# Substitutions in a nanobody designed against a Natrialba protein

The target is the halobacterial output domain-containing protein from Natrialba.

Target sequence: MDSELGQQKNARTASSTTVHREFELSRSASLAAIETVATAADCDPTELVPLYEVIDPDALDALFGSQSDLADPETRISFGYEGFSVIMARHGQKLTVKASQQAE

Starting nanobody, numbered sequentially: QVQLQESGGGLVQAGGSLRLSCAASAAVSSFSYVGWYRQAPGKERAAAAAALGGITVNAADSVKGRFTISRDNAKNTVYLQMNSLKPEDTAVYYCAALTRYDKSRPYWGQGTQVTVSS

A model of the two together, with the target as the first chain:
């Protein structure tokens, strides 16, 4: 049973799993990515490969930080993690994270 | 504490390539974040590309696939390779970095002008 506020926007199909989440920018972007992928994989976040083996989590947090001189309010990146294509985007004061299952 | 200095800007024709350098006074391997930003006349400074570990991400759709960040640890230098340049890429380009030791303080370079002519 999904209890997350953003779960009503989840698109689940017979052929693939896609999870969409929205987060406040006060939330760590690296944690948002981990939580979204764990939800898509239907597993405990501790079962995932550590994020730093795939992408620099400090860099992710810097790029999407809410009060950072480095953050751009309209930015979008993508990367692969645990068999998912992860797309992260900032739109103003919101961070969106989409995890789509890559081809098996 | 950390000093960054860009170089390599200049005038280039549309379709051309240019490589910018960002020399650092500290080991570039200690940077948890490296980004290249640009400010066009009359516009706010905006992210163009960032390095997230060994992966370059193009932070603006307008540069997708055209910009690549690399590092040379021996020379303490970060590079921005810009290909297929367009007049709208005309801007002052800045490198910026965070160290793993002080994540609250970004360091900025002084900027280098890139001008892309038609």
């Amino acid at each position: 049973m999904d209890s997350e506020l953003g779960q009503q926007k989840n698109a689940r199909t017979a052929s693939s799993t896609t999870v969409h989440r929205e987060f406040e920018l006060s939330r760590s972007a690296s944690l948002a990515a981990i939580e979204t992928v764990a939800t898509a994989a239907d597993c405990d976040p501790t079962e995932l490969v550590p994020l730093y083996e795939v992408i620099d989590p400090d860099a992710l947090d810097a790029l999407f930080g809410s009060q950072s001189d480095l953050a751009d309010p309209e930015t979008r990146i993508s990367f692969g993690y645990e068999g998912f294509s992860v797309i992260m985007a900032r739109h103003g004061q919101k961070l969106t994270v989409k995890a789509s299952q890559q081809a098996e | 504490q950390v000093q960054l200095q860009e170089s390599g800007g200049g005038l280039v024709q549309a379709g051309g390539s240019l490589r910018l350098s960002c020399a650092a006074s500290a080991a570039v391997s200690s940077f948890s974040y490296v980004g290249w930003y640009r400010q066009a006349p009359g516009k706010e400074r905006a992210a163009a590309a960032a390095a997230l570990g060994g992966i370059t991400v193009n932070a603006a759709d307008s540069v997708k696939g055209r910009f690549t960040i690399s590092r040379d640890n021996a020379k303490n230098t970060v590079y921005l390779q810009m290909n297929s340049l367009k007049p709208e890429d005309t801007a002052v380009y800045y490198c910026a970095a965070l160290t793993r030791y002080d994540k609250s303080r970004p360091y900025w370079g002084q900027g280098t002008q890139v001008t892309v002519s038609s």

All structures and outcomes here are computed predictions, plausible but unverified by experiment.

## Trial 1

Problem: Would you expect Y33P to help this binder engage the target?

Solution: No, it should greatly hinder engagement. In CDR1, Y33 rests against target A59, A62, L63 and L70. With proline, no reliable pose emerges, perhaps because the aromatic ring is gone and the backbone is constrained.

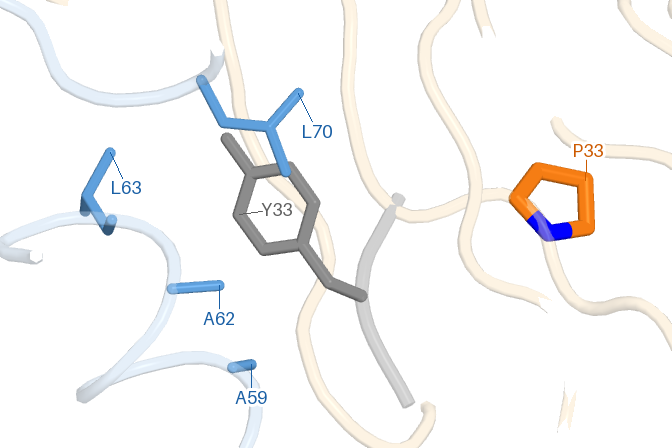
Y33P overlaid on the earlier pose, with the old side chain gray, the new one orange, and target A59, A62, L63 and L70 blue. The close-ups each come from a single predicted structure, whose polar contacts are dashed; some don't hold up in repeat predictions, and the text doesn't count them.

## Trial 2

Problem: Will L52I let the binder engage the target more strongly?

Solution: Yes, more strongly, as modelled. This CDR2 residue keeps target I55, A59 and L60 and adds I77. Binder I55 gains target I77 and F79, and binder V57 gains L63, although Y33 leaves target A59 and A62. Isoleucine's branching may fit this hydrophobic patch better. L52I joins the baseline.

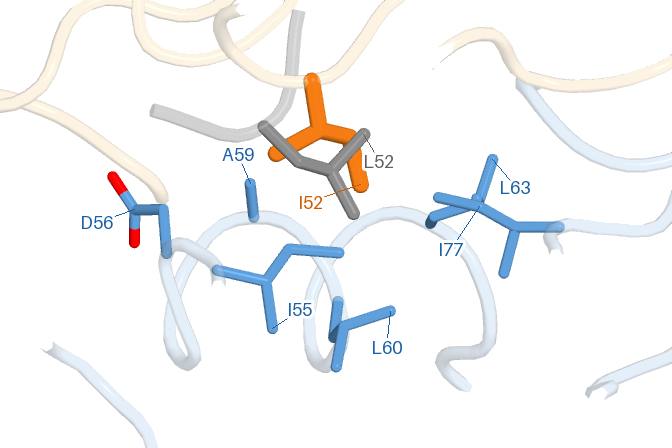
L52I among target I55, D56, A59, L60, L63 and I77.

## Trial 3

Problem: Is S32E harmful or helpful?

Solution: Very harmful, the prediction suggests. In CDR1, serine only grazes target D56 and A59, whereas glutamate brings a negative charge near D56, probably causing repulsion. Binder A47 also loses its backbone hydrogen bond to target D72.

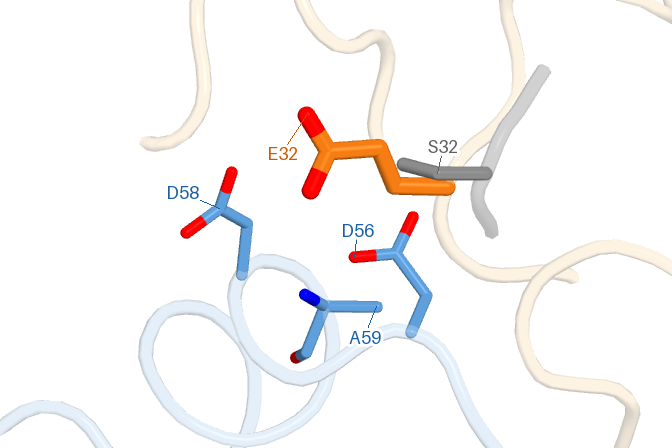
S32E beside target D56, D58 and A59.

## Trial 4

Problem: Would P106L tighten or loosen the grip on the target?

Solution: It is predicted to loosen it greatly. The CDR3 proline lies against target L70, while the leucine variant finds no dependable placement. Proline's rigidity may hold the loop in shape.

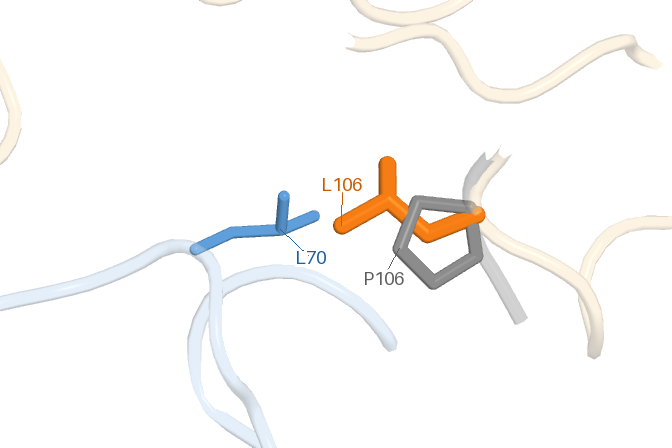
P106L overlaid on the earlier pose, beside target L70.

## Trial 5

Problem: Should I expect L98W to boost binding?

Solution: No, expect a steep decline. L98 in CDR3 also contacts target L70. Tryptophan leaves the pose uncertain, possibly because its rings need too much room.

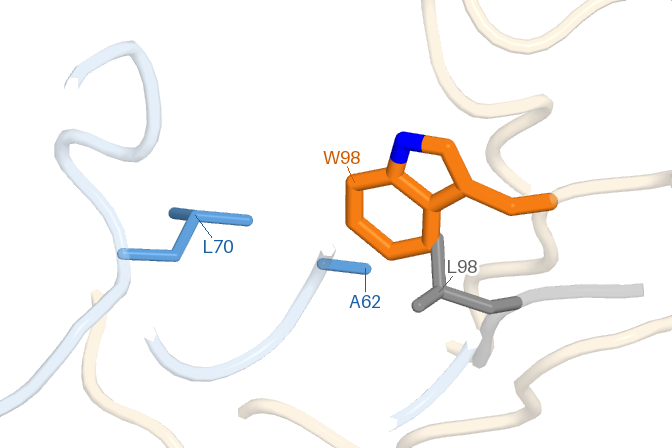
L98W near target A62 and L70.

## Trial 6

Problem: Would you expect N58P to help engagement?

Solution: No, a severe setback is predicted. N58 in CDR2 leans on target R76, and their backbones share a hydrogen bond. Proline only brushes target R76, I77 and S78. The bond disappears, plausibly because proline lacks an amide hydrogen and fits strands poorly.

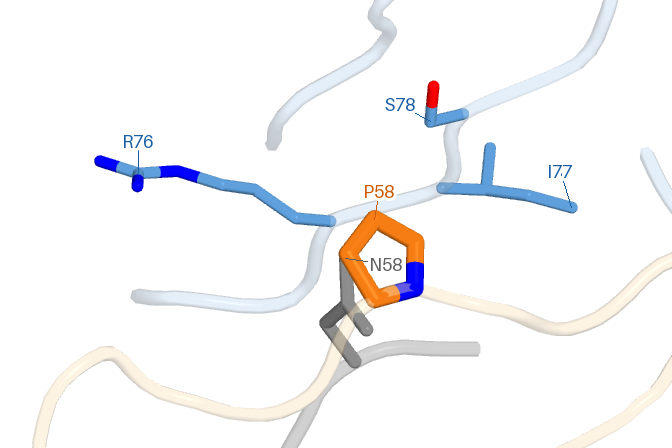
N58P alongside target R76, I77 and S78.

## Trial 7

Problem: Will Y33F let the binder engage more strongly?

Solution: Yes, stronger engagement is predicted. The ring keeps target L70 but leaves L63, while binder S32 settles against target D56. Tyrosine's hydroxyl may be unwelcome in these nonpolar surroundings, though the contacts do not clearly explain the gain. The baseline becomes Y33F/L52I.

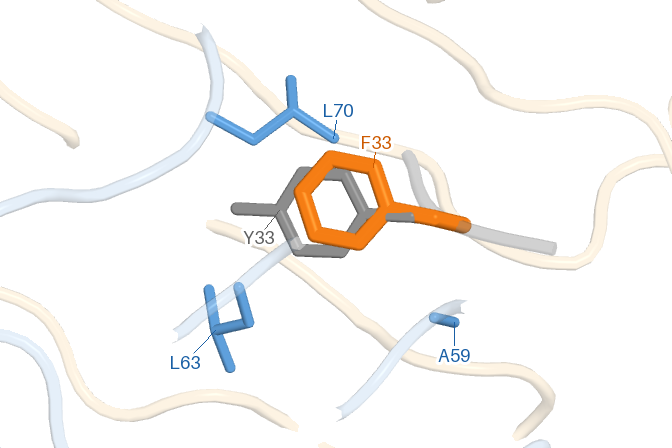
Y33F near target A59, L63 and L70.

## Trial 8

Problem: Is T56I harmful or helpful?

Solution: Neither, according to the prediction. Both residues at this CDR2 position merely skim target I77, so extra hydrophobicity seems to have little to act on. The baseline keeps threonine.

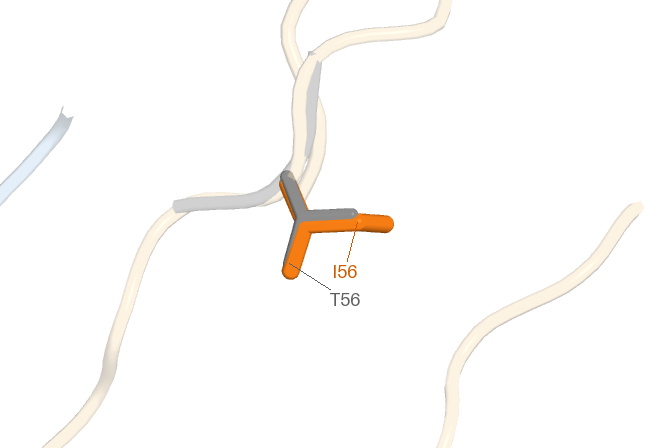
T56I, with no target residue close enough to draw.

## Trial 9

Problem: Would I52F tighten or loosen the grip?

Solution: The modelled grip loosens considerably. Phenylalanine touches target I55, A59, L60 and I77, as isoleucine does, but binder S32, A47 and I55 lose packing against target D56, D72 and I55, respectively. The larger ring may unseat other parts of the interface.

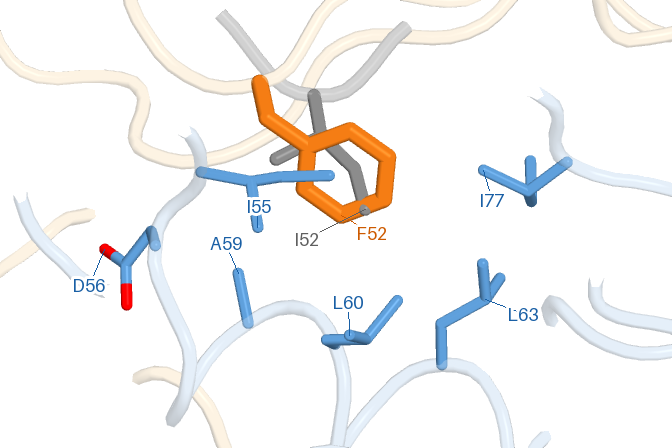
I52F among target I55, D56, A59, L60, L63 and I77.

## Trial 10

Problem: Should I expect N58F to boost binding?

Solution: No, expect a decline. Asparagine's packing and backbone hydrogen bond with target R76 give way to a glancing contact. The bulky ring may keep the backbones from pairing.

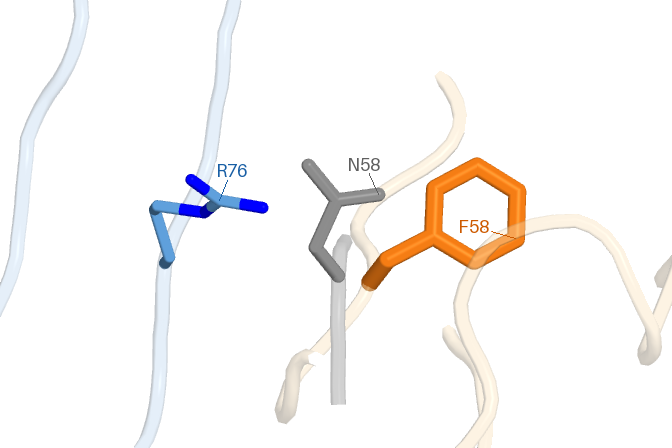
N58F beside target R76.

## Trial 11

Problem: Would you expect P106W to help the binder engage?

Solution: No, it is expected to hinder engagement badly. Tryptophan retains target L70 and adds A62, while binder N58 stops packing against target R76. The added contact apparently cannot make up for proline's compact, rigid shape.

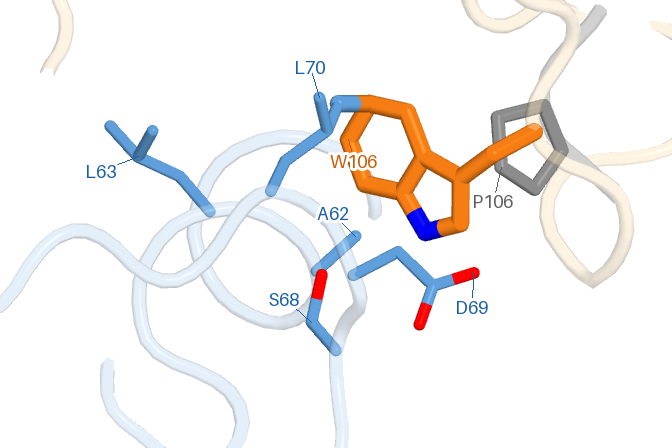
P106W near target A62, L63, S68, D69 and L70.

## Trial 12

Problem: Will N58D let the binder engage more strongly?

Solution: Yes, more strongly, by prediction. Aspartate preserves asparagine's packing and backbone hydrogen bond with target R76 and adds a salt bridge to it. A complementary charge at nearly the same size probably explains the gain. N58D enters the baseline.

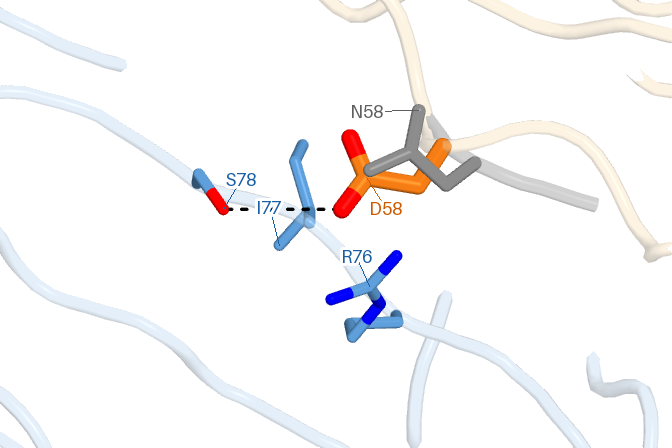
N58D alongside target R76, I77 and S78.

## Trial 13

Problem: Is L98F harmful or helpful?

Solution: Harmful, as computed. Leucine contacts target L70, and phenylalanine reaches A59 and A62 as well. The contacts alone do not explain the decline, though a flat ring may fit less comfortably beside the target's helix.

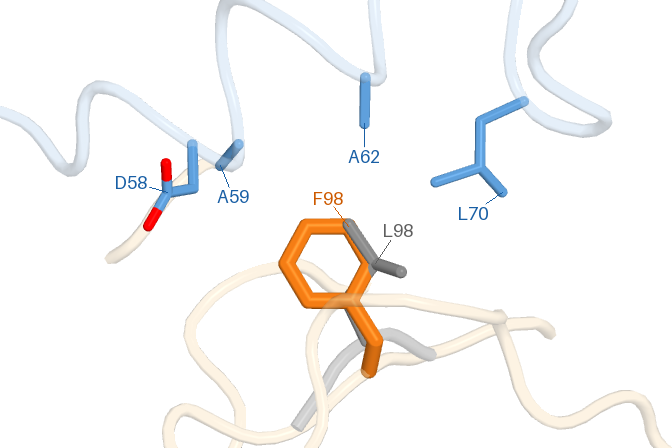
L98F near target D58, A59, A62 and L70.

## Trial 14

Problem: Would S32T tighten or loosen the grip?

Solution: Neither, likely, as the predicted grip is about the same. Both small, uncharged side chains sit against target D56, and the extra methyl group seems tolerated. Serine stays in the baseline.

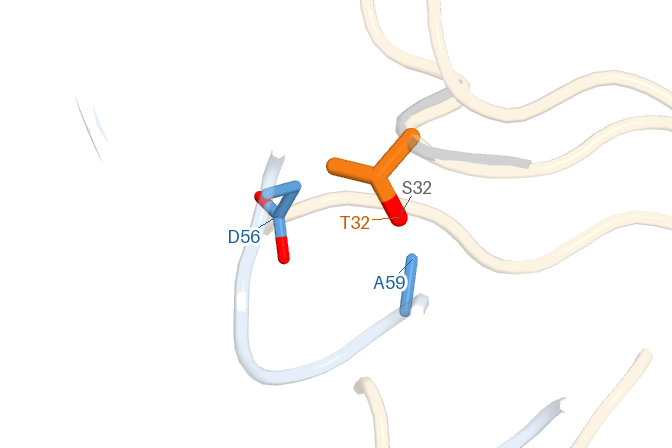
S32T beside target D56 and A59.

## Trial 15

Problem: Should I expect I52Q to boost binding?

Solution: No, expect a sharp drop. Isoleucine nestles among target I55, D56, A59, L60 and I77, whereas glutamine yields no trustworthy pose. Its polar amide is probably ill suited to this mostly hydrophobic patch.

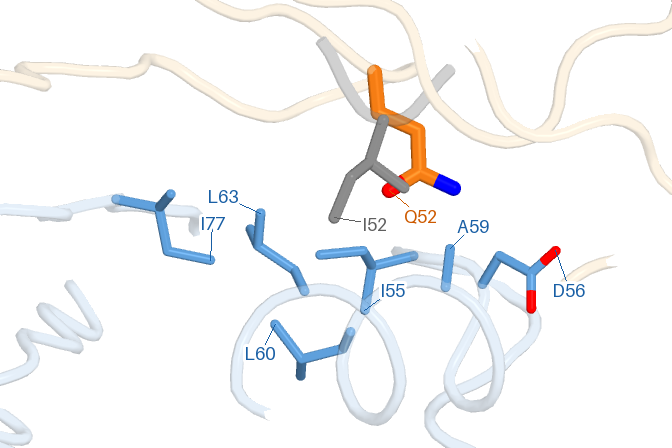
I52Q among target I55, D56, A59, L60, L63 and I77.

## Trial 16

Problem: Would you expect P106M to help engagement?

Solution: No, weaker engagement is predicted. Proline's contact with target L70 is replaced by a faint one with L63, and the binder shifts. Binder F33 loses L70, and framework Y37 trades its hydrogen bond to the L70 backbone for one to target T75. This suggests that proline helps position the binder around L70.

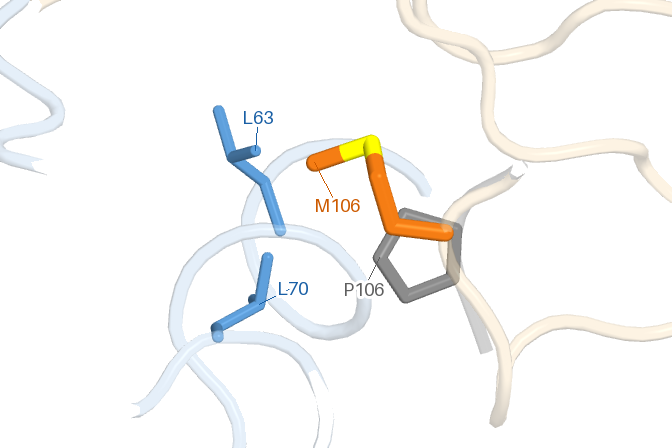
P106M near target L63 and L70, with the old binder overlaid on the new pose.

## Trial 17

Problem: Will L98Y let the binder engage more strongly?

Solution: No, far less strongly, as modelled. Tyrosine keeps leucine's contact with target L70 and adds A62, which does not itself explain the loss. Every aromatic residue tried here fares worse than leucine, suggesting a shape mismatch.

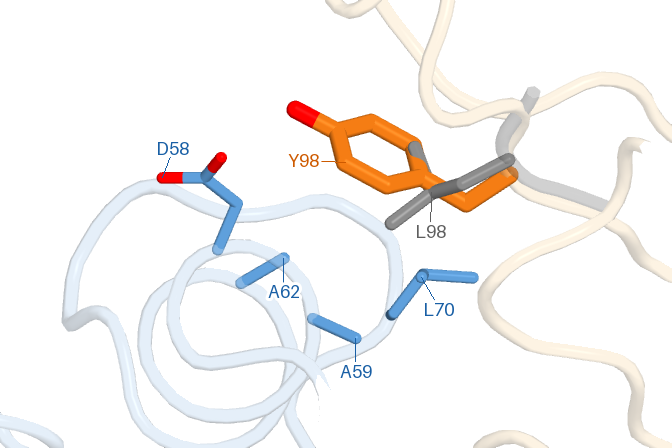
L98Y near target D58, A59, A62 and L70.

## Trial 18

Problem: Is T56I harmful or helpful with N58D in place?

Solution: Neither, apparently, for predicted binding hardly changes. Threonine and isoleucine again make only marginal contact with target I77, and the baseline stands.

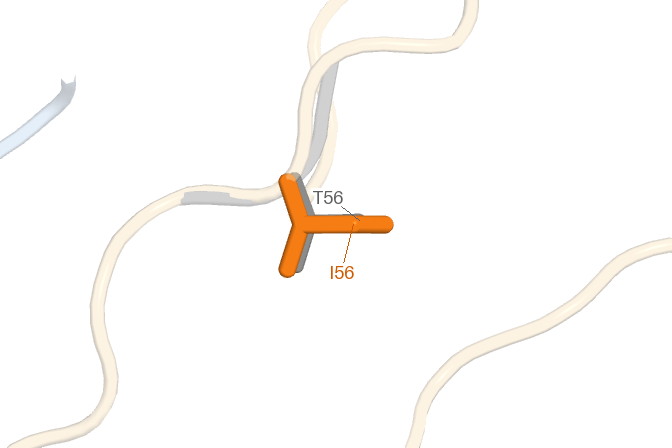
T56I, with no target residue near enough to show.

## The resulting design

The best design carries Y33F/L52I/N58D. It is predicted to bind far better than the starting nanobody, with a confidently modelled interface.

Final sequence: QVQLQESGGGLVQAGGSLRLSCAASAAVSSFSFVGWYRQAPGKERAAAAAAIGGITVDAADSVKGRFTISRDNAKNTVYLQMNSLKPEDTAVYYCAALTRYDKSRPYWGQGTQVTVSS

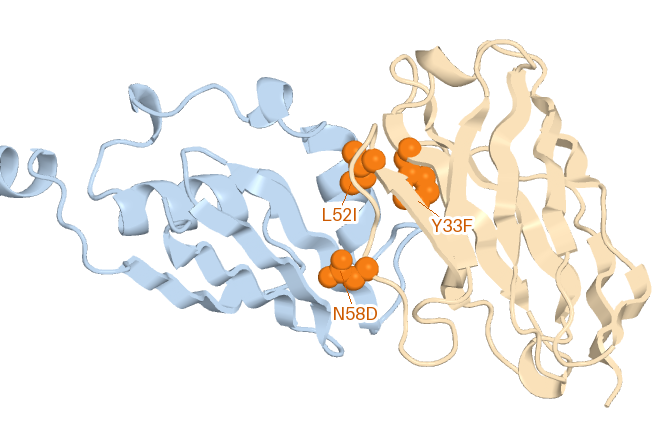
The final complex, with the target pale blue, the binder pale orange and the Y33F/L52I/N58D side chains as orange spheres.

## What does this target want from a binder?

The predictions favor a close hydrophobic fit around target L70, supplied by binder F33, Y37, L98, P106 and W108. Phenylalanine is preferred at 33, leucine at 98 and proline at 106. In CDR2, they favor branched aliphatic side chains, with I52, I55 and V57 covering target I55, A59, L60, L63, I77 and F79.

Polar contacts complete the modelled interface. Aspartate at binder position 58 matches target R76 in both backbone pairing and charge, while small, neutral serine or threonine suits position 32. Binder Y37, R45 and A47 form hydrogen bonds with target L70, D69 and D72, respectively, and binder K103 makes salt bridges with target D56 and D58, though these binder positions are untested.

The predictions argue against aromatics at binder positions 52, 58 and 98, glutamine at 52, negative charge at 32, proline at 33 or 58, and replacing P106 with a larger hydrophobic residue.